Side-chain replacements in a minibinder against a GreA/GreB domain protein

A binder at this site had to meet several kinds of chemistry at once: nonpolar and aromatic side chains to be covered, charges of both signs, and loops offering polar side chains and backbone for hydrogen bonding. The target was a transcription elongation factor GreA/GreB C-terminal domain-containing protein from Flavobacteriaceae, and the binder was a helical protein of 63 residues. All structures and outcomes here came from prediction rather than measurement, and real binding may differ.

Target sequence: MKYGKIIIDKKELETLKHLFSNSHNKNDKTYRLSFEKLIDELKEAKVLDSAKIPEDIVRFNSIVTIKTAFDKERTYQIVTPEKSDVANNKISVLAPMGLALFGYAQNDKINWQFPTGISTIEIISVKN

Starting binder: SKEEYAKRIKDKILRYARNGNFEEARKLAYRAIMVFDQDDEKSYKIIYEAYDEFERIYEEANQ

Predicted structure:
Amino acid sequence: MKYGKIIIDKKELETLKHLFSNSHNKNDKTYRLSFEKLIDELKEAKVLDSAKIPEDIVRFNSIVTIKTAFDKERTYQIVTPEKSDVANNKISVLAPMGLALFGYAQNDKINWQFPTGISTIEIISVKN
Amino acid sequence: SKEEYAKRIKDKILRYARNGNFEEARKLAYRAIMVFDQDDEKSYKIIYEAYDEFERIYEEANQ
């Protein structure tokens, strides 16, 4: 973890909290574990004004290229749920992948719970 | 639509599985679980059905 903590824009944190309060599908084990991991990371997060956010941080509208142990490099844009369009690689921040990536930096390696166990997501690039 | 796209993903997962391409079916199913928002209940249900059916096909082939 490049910055030791996840880094979040103050206004985006408020948006994220609002989205969490409105989410209905919290019983799935994979979603719940990803959500709980992010909630724990938010306790230690560095919250900054927009002008101070490093350019390599995953945030809303970031275009992120990732690599996992079981798949080729994939590029996604992280969006709010209402802008989600999986066919065009726009994934909701509330999808398990969005929850895993938010606030991390380019070149970070994230341990994340897959159906087969914990594996690593590598962030190859972040474009903001 | 999102539902139509989810159905195309389901069909592809199951096509891999029925052809014995279990690793490709599994990779696609895991990616779909990761990228679909669970609050899109219709699409999520389609993806979950695909994963469950893939598992049944895999289990039957490896008895």

The binder's second helix and the loop after it made most of the initial contacts, flanked by the first and third helices. Each variant was built on the running best, initially this design, and compared with it.

1. Replacing methionine 34 with glutamate and aspartate 39 with asparagine left the prediction about level. Glu34 gave up methionine's contact with target Pro96 but kept those with Met97, Trp112 and Phe114, and formed a salt bridge with Arg74. Asn39 still hydrogen-bonded to target Ser23 and the His24 backbone, though no longer to the Asn25 backbone. Gains and losses may have cancelled, and the starting design stayed.

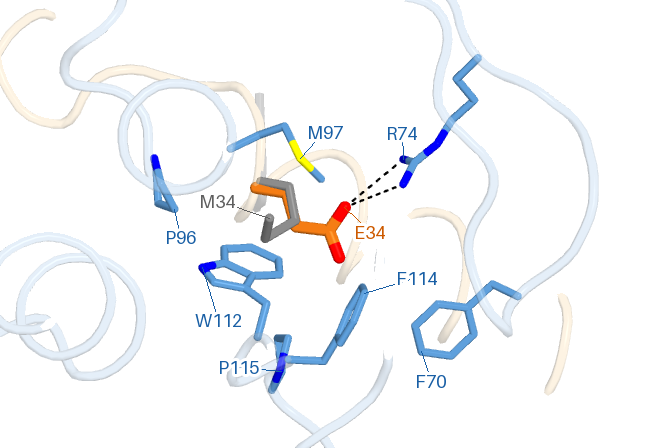
Methionine 34 to glutamate near target Arg74, Pro96, Met97, Trp112 and Phe114, with the old side chain gray, the new one orange and target residues blue. Dashes in these pictures mark polar contacts in a single prediction; only those that persist from model to model count as bonds in the text.

2. Aspartate 37 to leucine, with aspartate 39 to tyrosine, came out far behind in the prediction. These loop aspartates had hydrogen-bonded to the target, Asp37 to Ser92 and Asp39 to Ser23 and the neighboring backbone. Leu37 instead lay against target Asp28, Thr30, Tyr31 and Pro96, while Tyr39 moved to Ser84, Asp85 and Val86. The new packing apparently could not make up for the polar anchors, and the pair was dropped.

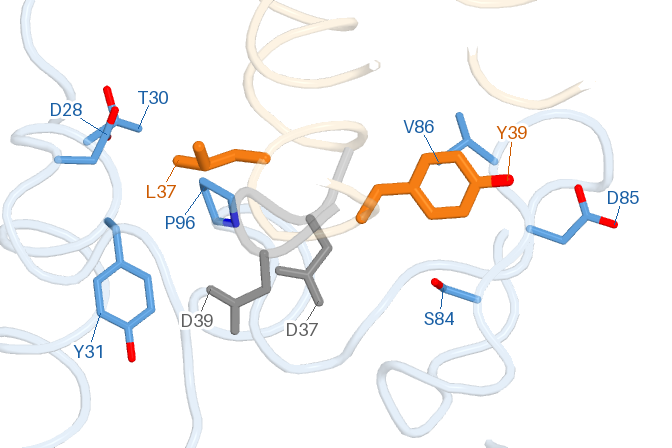
Aspartate 37 to leucine and aspartate 39 to tyrosine, with target Asp28, Thr30, Tyr31, Ser84, Asp85, Val86 and Pro96.

3. Changing tyrosine 5 to arginine and tyrosine 48 to phenylalanine was strongly disfavored by the calculation. On the first helix, Tyr5 had covered target Val86 and Ala87, whereas Arg5 reached only Ala87. On the third, Phe48 lost tyrosine's faint contact with target Asp28. Uncovering the nonpolar valine was a plausible cost, though this variant could not separate the replacements. Neither was kept.

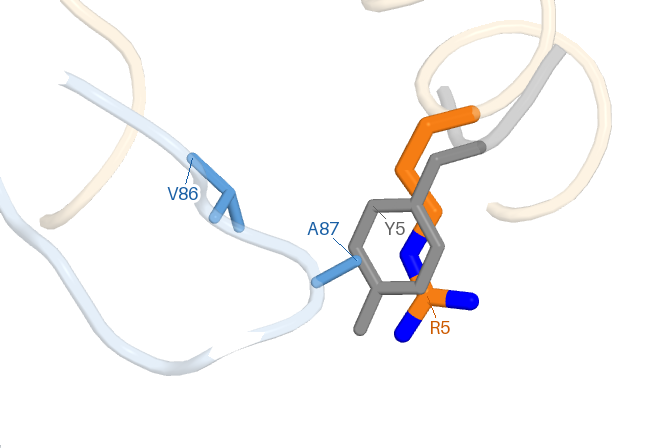
Tyrosine 5 to arginine beside target Val86 and Ala87.

4. Lysine 2 to threonine, paired with arginine 31 to leucine, made little predicted difference. Lys2 had only grazed target Pro81 and Ser84, and Thr2 found no steady partner. On the second helix, Arg31 had formed a salt bridge with target Asp71 while lying close to the like-charged Arg74. Leucine still leaned on Arg74 but removed both attraction and repulsion, which perhaps offset each other. The starting design remained.

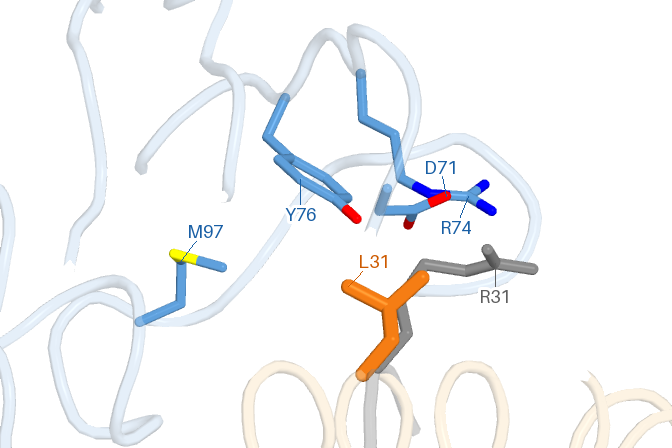
Arginine 31 to leucine among target Asp71, Arg74, Tyr76 and Met97.

5. Aspartate 39 to asparagine, this time with glutamate 55 to lysine, came out ahead in the prediction. The neutral amide held target Ser23 and the His24 backbone but let go of the Asn25 backbone, and binder Asp37 gained contact with target Leu94. Position 55, on the third helix, had no steady target contact in either form. The contacts did not explain the gain, although both replacements made the binder less negative. This became the running best.

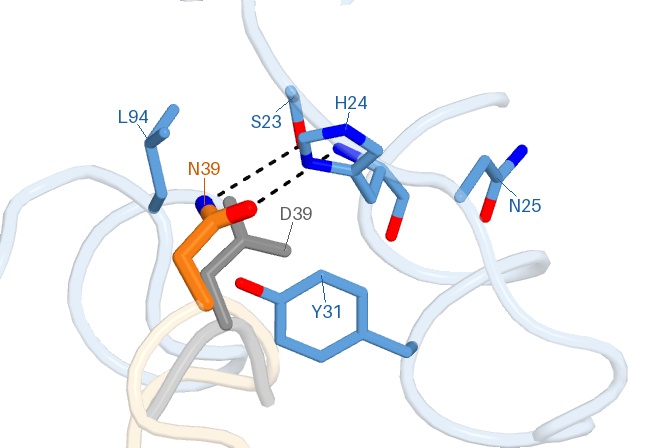
Aspartate 39 to asparagine near target Ser23, His24, Asn25, Tyr31 and Leu94.

6. Lysine 2 to asparagine, made alone, was expected to help. In the running best, Lys2 had hydrogen-bonded to the backbone of target Ser84. Asn2 bonded to the Ser84 side chain and the Val86 backbone as well. A short amide that both donates and accepts hydrogen bonds probably suited this loop better than a long, flexible amine. The replacement was carried forward.

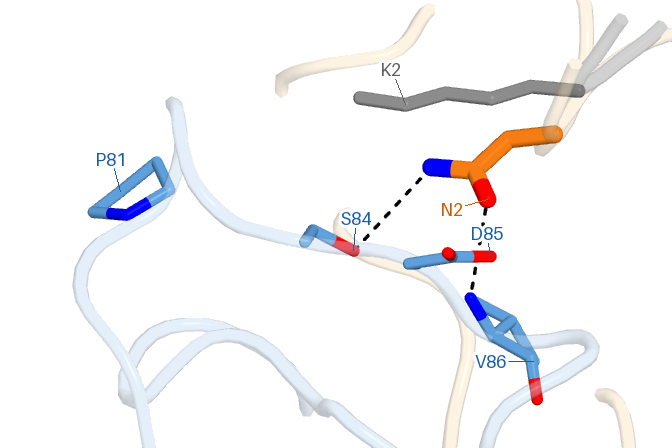
Lysine 2 to asparagine beside target Pro81, Ser84, Asp85 and Val86.

7. With arginine 31 changed to glutamine and tyrosine 44 to serine, the calculation showed no clear preference. Gln31 exchanged the salt bridge to target Asp71 for a hydrogen bond with Arg74, turning a repulsive neighbor into a partner. Ser44, on the third helix, was too short to keep tyrosine's hydrogen bond and packing with target Asp28. One change may have masked the other, and neither was adopted.

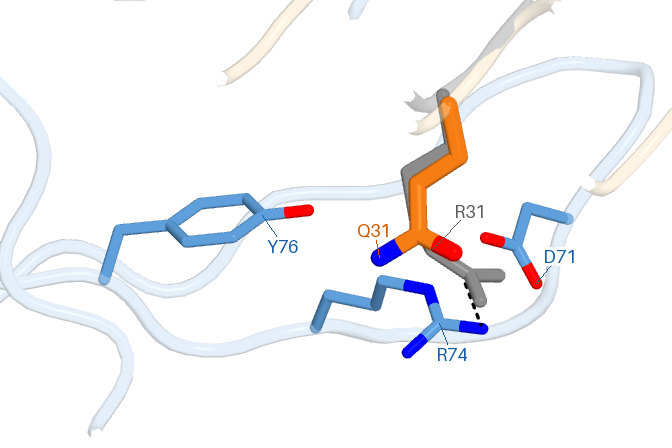
Arginine 31 to glutamine near target Asp71, Arg74 and Tyr76.

8. Tyrosine 5 to glutamate, arginine 31 to lysine, isoleucine 33 to valine and aspartate 37 to proline were together expected to hurt. Much was preserved: Glu5 still met target Val86 and Ala87, Lys31 paired with Asp71, and Val33 touched Thr30. Pro37, however, could not hydrogen-bond to target Ser92 and also lost contact with Leu94, while binder Val35 slipped off target Val86. The missing hydrogen bond and the charge beside a nonpolar patch were both suspects. The set was discarded.

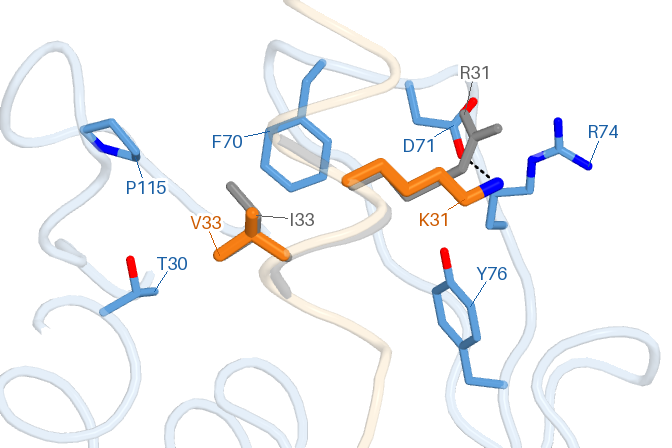
Arginine 31 to lysine and isoleucine 33 to valine, with target Thr30, Phe70, Asp71, Arg74, Tyr76 and Pro115.

9. The combination of lysine 27 to aspartate, valine 35 to threonine, glutamine 38 to valine and tyrosine 44 to arginine was favored by the calculation. On the second helix, Asp27 stayed against target Phe70, and Thr35 kept Tyr76 and Ile91 but not Val86. In the loop, Val38 added Asp28 to glutamine's contacts with target Asn25 and Tyr31, and its backbone hydrogen-bonded to Asn25 and the Leu94 backbone. Arg44 replaced tyrosine's hydrogen bond to target Asp28 with a salt bridge. A better seated loop and the new charge pair were plausible contributors, though neither was isolated. All four entered the running best.

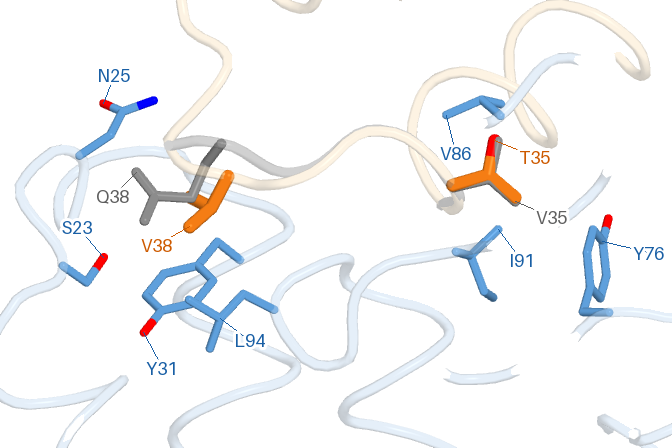
Glutamine 38 to valine and valine 35 to threonine, with target Ser23, Asn25, Tyr31, Tyr76, Val86, Ile91 and Leu94.

10. Aspartate 27 to glutamate was predicted to be roughly neutral. The longer acid rested on target Phe70 just as aspartate had, and lysine before it, suggesting a contact with little need for a particular length. Asp27 stayed.

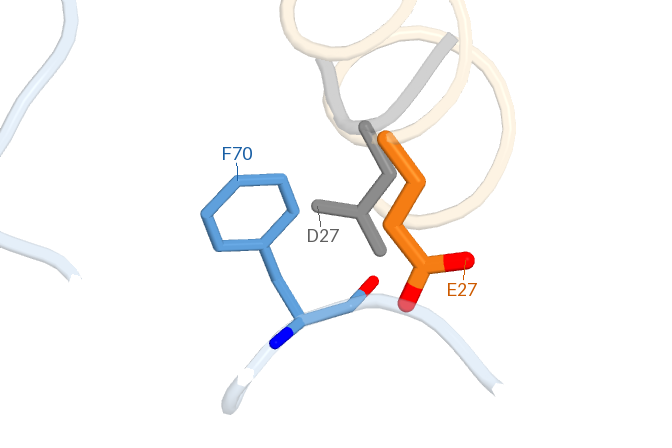
Aspartate 27 to glutamate beside target Phe70.

11. Replacing aspartate 27 with glutamine and asparagine 39 with threonine came out about even in the prediction. Gln27 also lay on target Phe70. Thr39 lost asparagine's hydrogen bonds to the target's Ser23 to Asn25 stretch and only brushed Ser23 and Leu94. Binder Val38 gained packing on target Leu94 and Pro96, which may have compensated. The running best was unchanged.

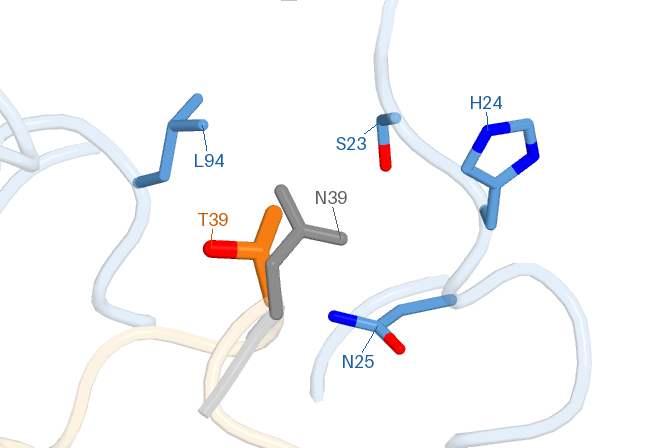
Asparagine 39 to threonine near target Ser23, His24, Asn25 and Leu94.

12. Tyrosine 48 to phenylalanine, now on its own, was expected neither to help nor to hurt. By this stage Tyr48 hydrogen-bonded to target Asp28, and without the hydroxyl the ring scarcely reached it. Binder Arg44 still paired with that aspartate, perhaps making the bond dispensable. The result pointed toward Arg5 as the cost in variant 3, although the background differed. Tyr48 was retained.

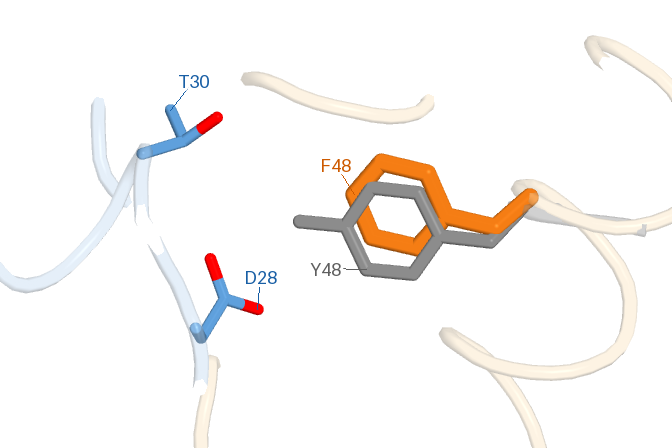
Tyrosine 48 to phenylalanine near target Asp28 and Thr30.

13. For tyrosine 30 to isoleucine, the calculation returned a near tie. From the second helix, Ile30 covered the same target residues as the ring had: Phe70, Pro115 and Thr116. Binder Arg26 picked up target Thr116, while binder Asn39 loosened its hold on His24 and Asn25. Nonpolar bulk seemed sufficient here, but tyrosine remained.

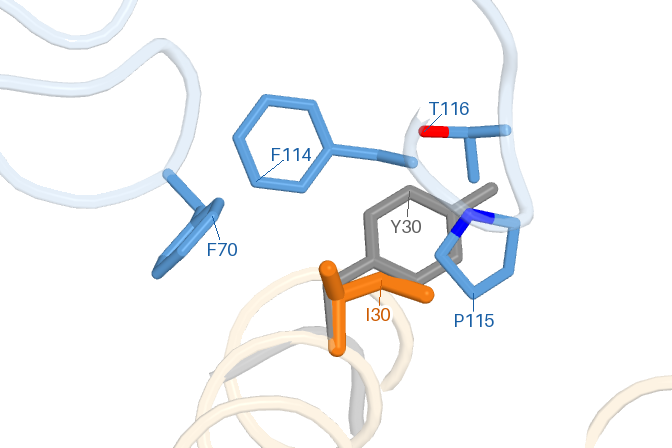
Tyrosine 30 to isoleucine against target Phe70, Phe114, Pro115 and Thr116.

14. Tyrosine 30 to leucine, with glutamate 41 to glutamine, left the predicted standing much the same. Leu30 also packed against target Phe70, Pro115 and Thr116, again suggesting that aromaticity was optional. On the third helix, Glu41 had rested on target Asn25, while Gln41 only skimmed His24 and Asn25. Neither replacement was carried forward.

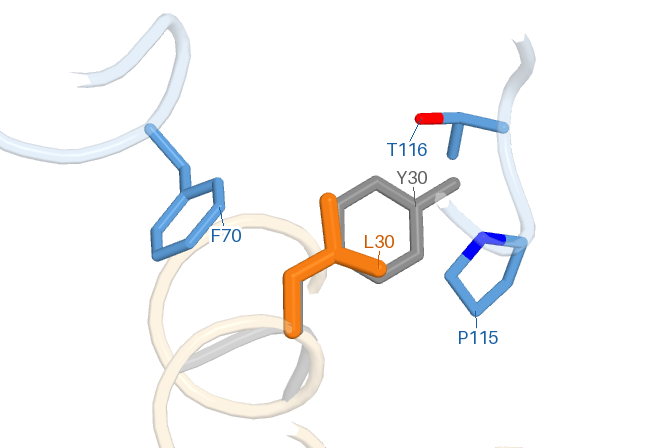
Tyrosine 30 to leucine against target Phe70, Pro115 and Thr116.

15. Phenylalanine 36 to tyrosine was neither favored nor disfavored by the calculation. Either ring, projecting from the binder's loop, lay on target Val86. The added hydroxyl found no hydrogen-bonding partner on the target, which probably explained the indifference. Phe36 stayed.

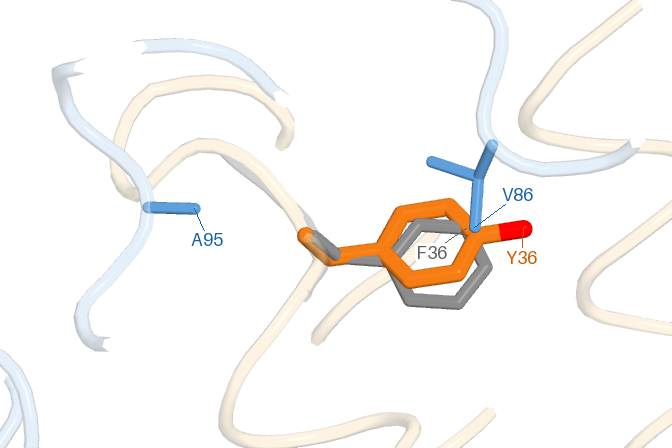
Phenylalanine 36 to tyrosine near target Val86 and Ala95.

16. Isoleucine 33 to phenylalanine had no clear effect on the prediction. Ile33, on the second helix, had packed against target Thr30, whereas the larger ring left it and made only glancing contact with Pro96. This suggested a peripheral position with little to gain from bulk, and isoleucine was kept.

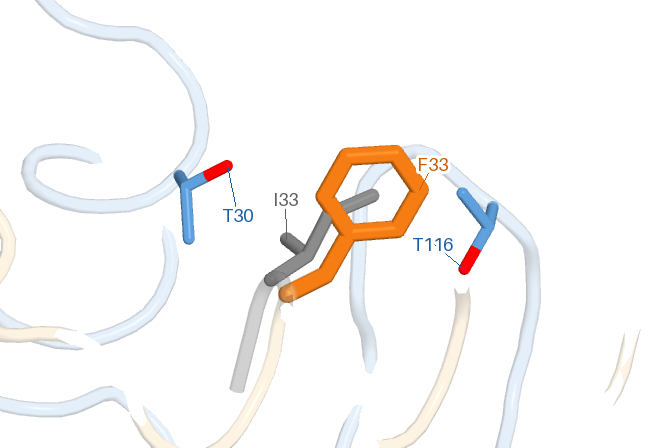
Isoleucine 33 to phenylalanine near target Thr30 and Thr116.

The best design overall was variant 9, which carried Asn2, Asp27, Thr35, Val38, Asn39, Arg44 and Lys55. It came out far ahead of the start in the prediction, with a confidently modelled interface.

Final binder: SNEEYAKRIKDKILRYARNGNFEEARDLAYRAIMTFDVNDEKSRKIIYEAYDEFKRIYEEANQ

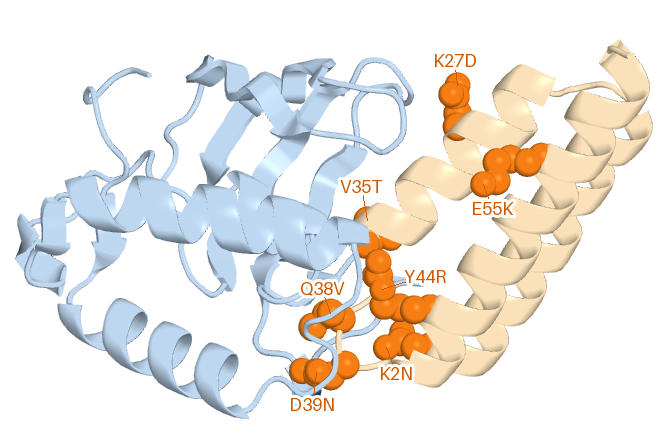
The whole final complex, with the target pale blue, the binder pale orange and side chains that differ from the start as orange spheres.

The predictions favored nonpolar cover held in place by polar anchors. Binder Met34 lay on target Pro96, Met97 and Phe114, and position 30 needed only a sizable nonpolar side chain over Phe70 and Pro115. Binder Tyr5 and an aromatic ring at 36 covered target Val86, with Thr35 against Tyr76 and Ile91. Among the anchors, the clearest preference was asparagine at 2, bonding to target Ser84 and Val86. Aspartate at 37 held target Ser92, and a small polar residue at 39 suited the loop around Ser23. Valine at 38 beside target Tyr31 and arginine at 44 opposite Asp28 were favored as part of a group, while positions 27, 31 and 33 appeared tolerant. The changes to avoid, each seen only in combination, were a charged residue at 5, a side chain unable to hydrogen-bond at 37, and a bulky aromatic at 39.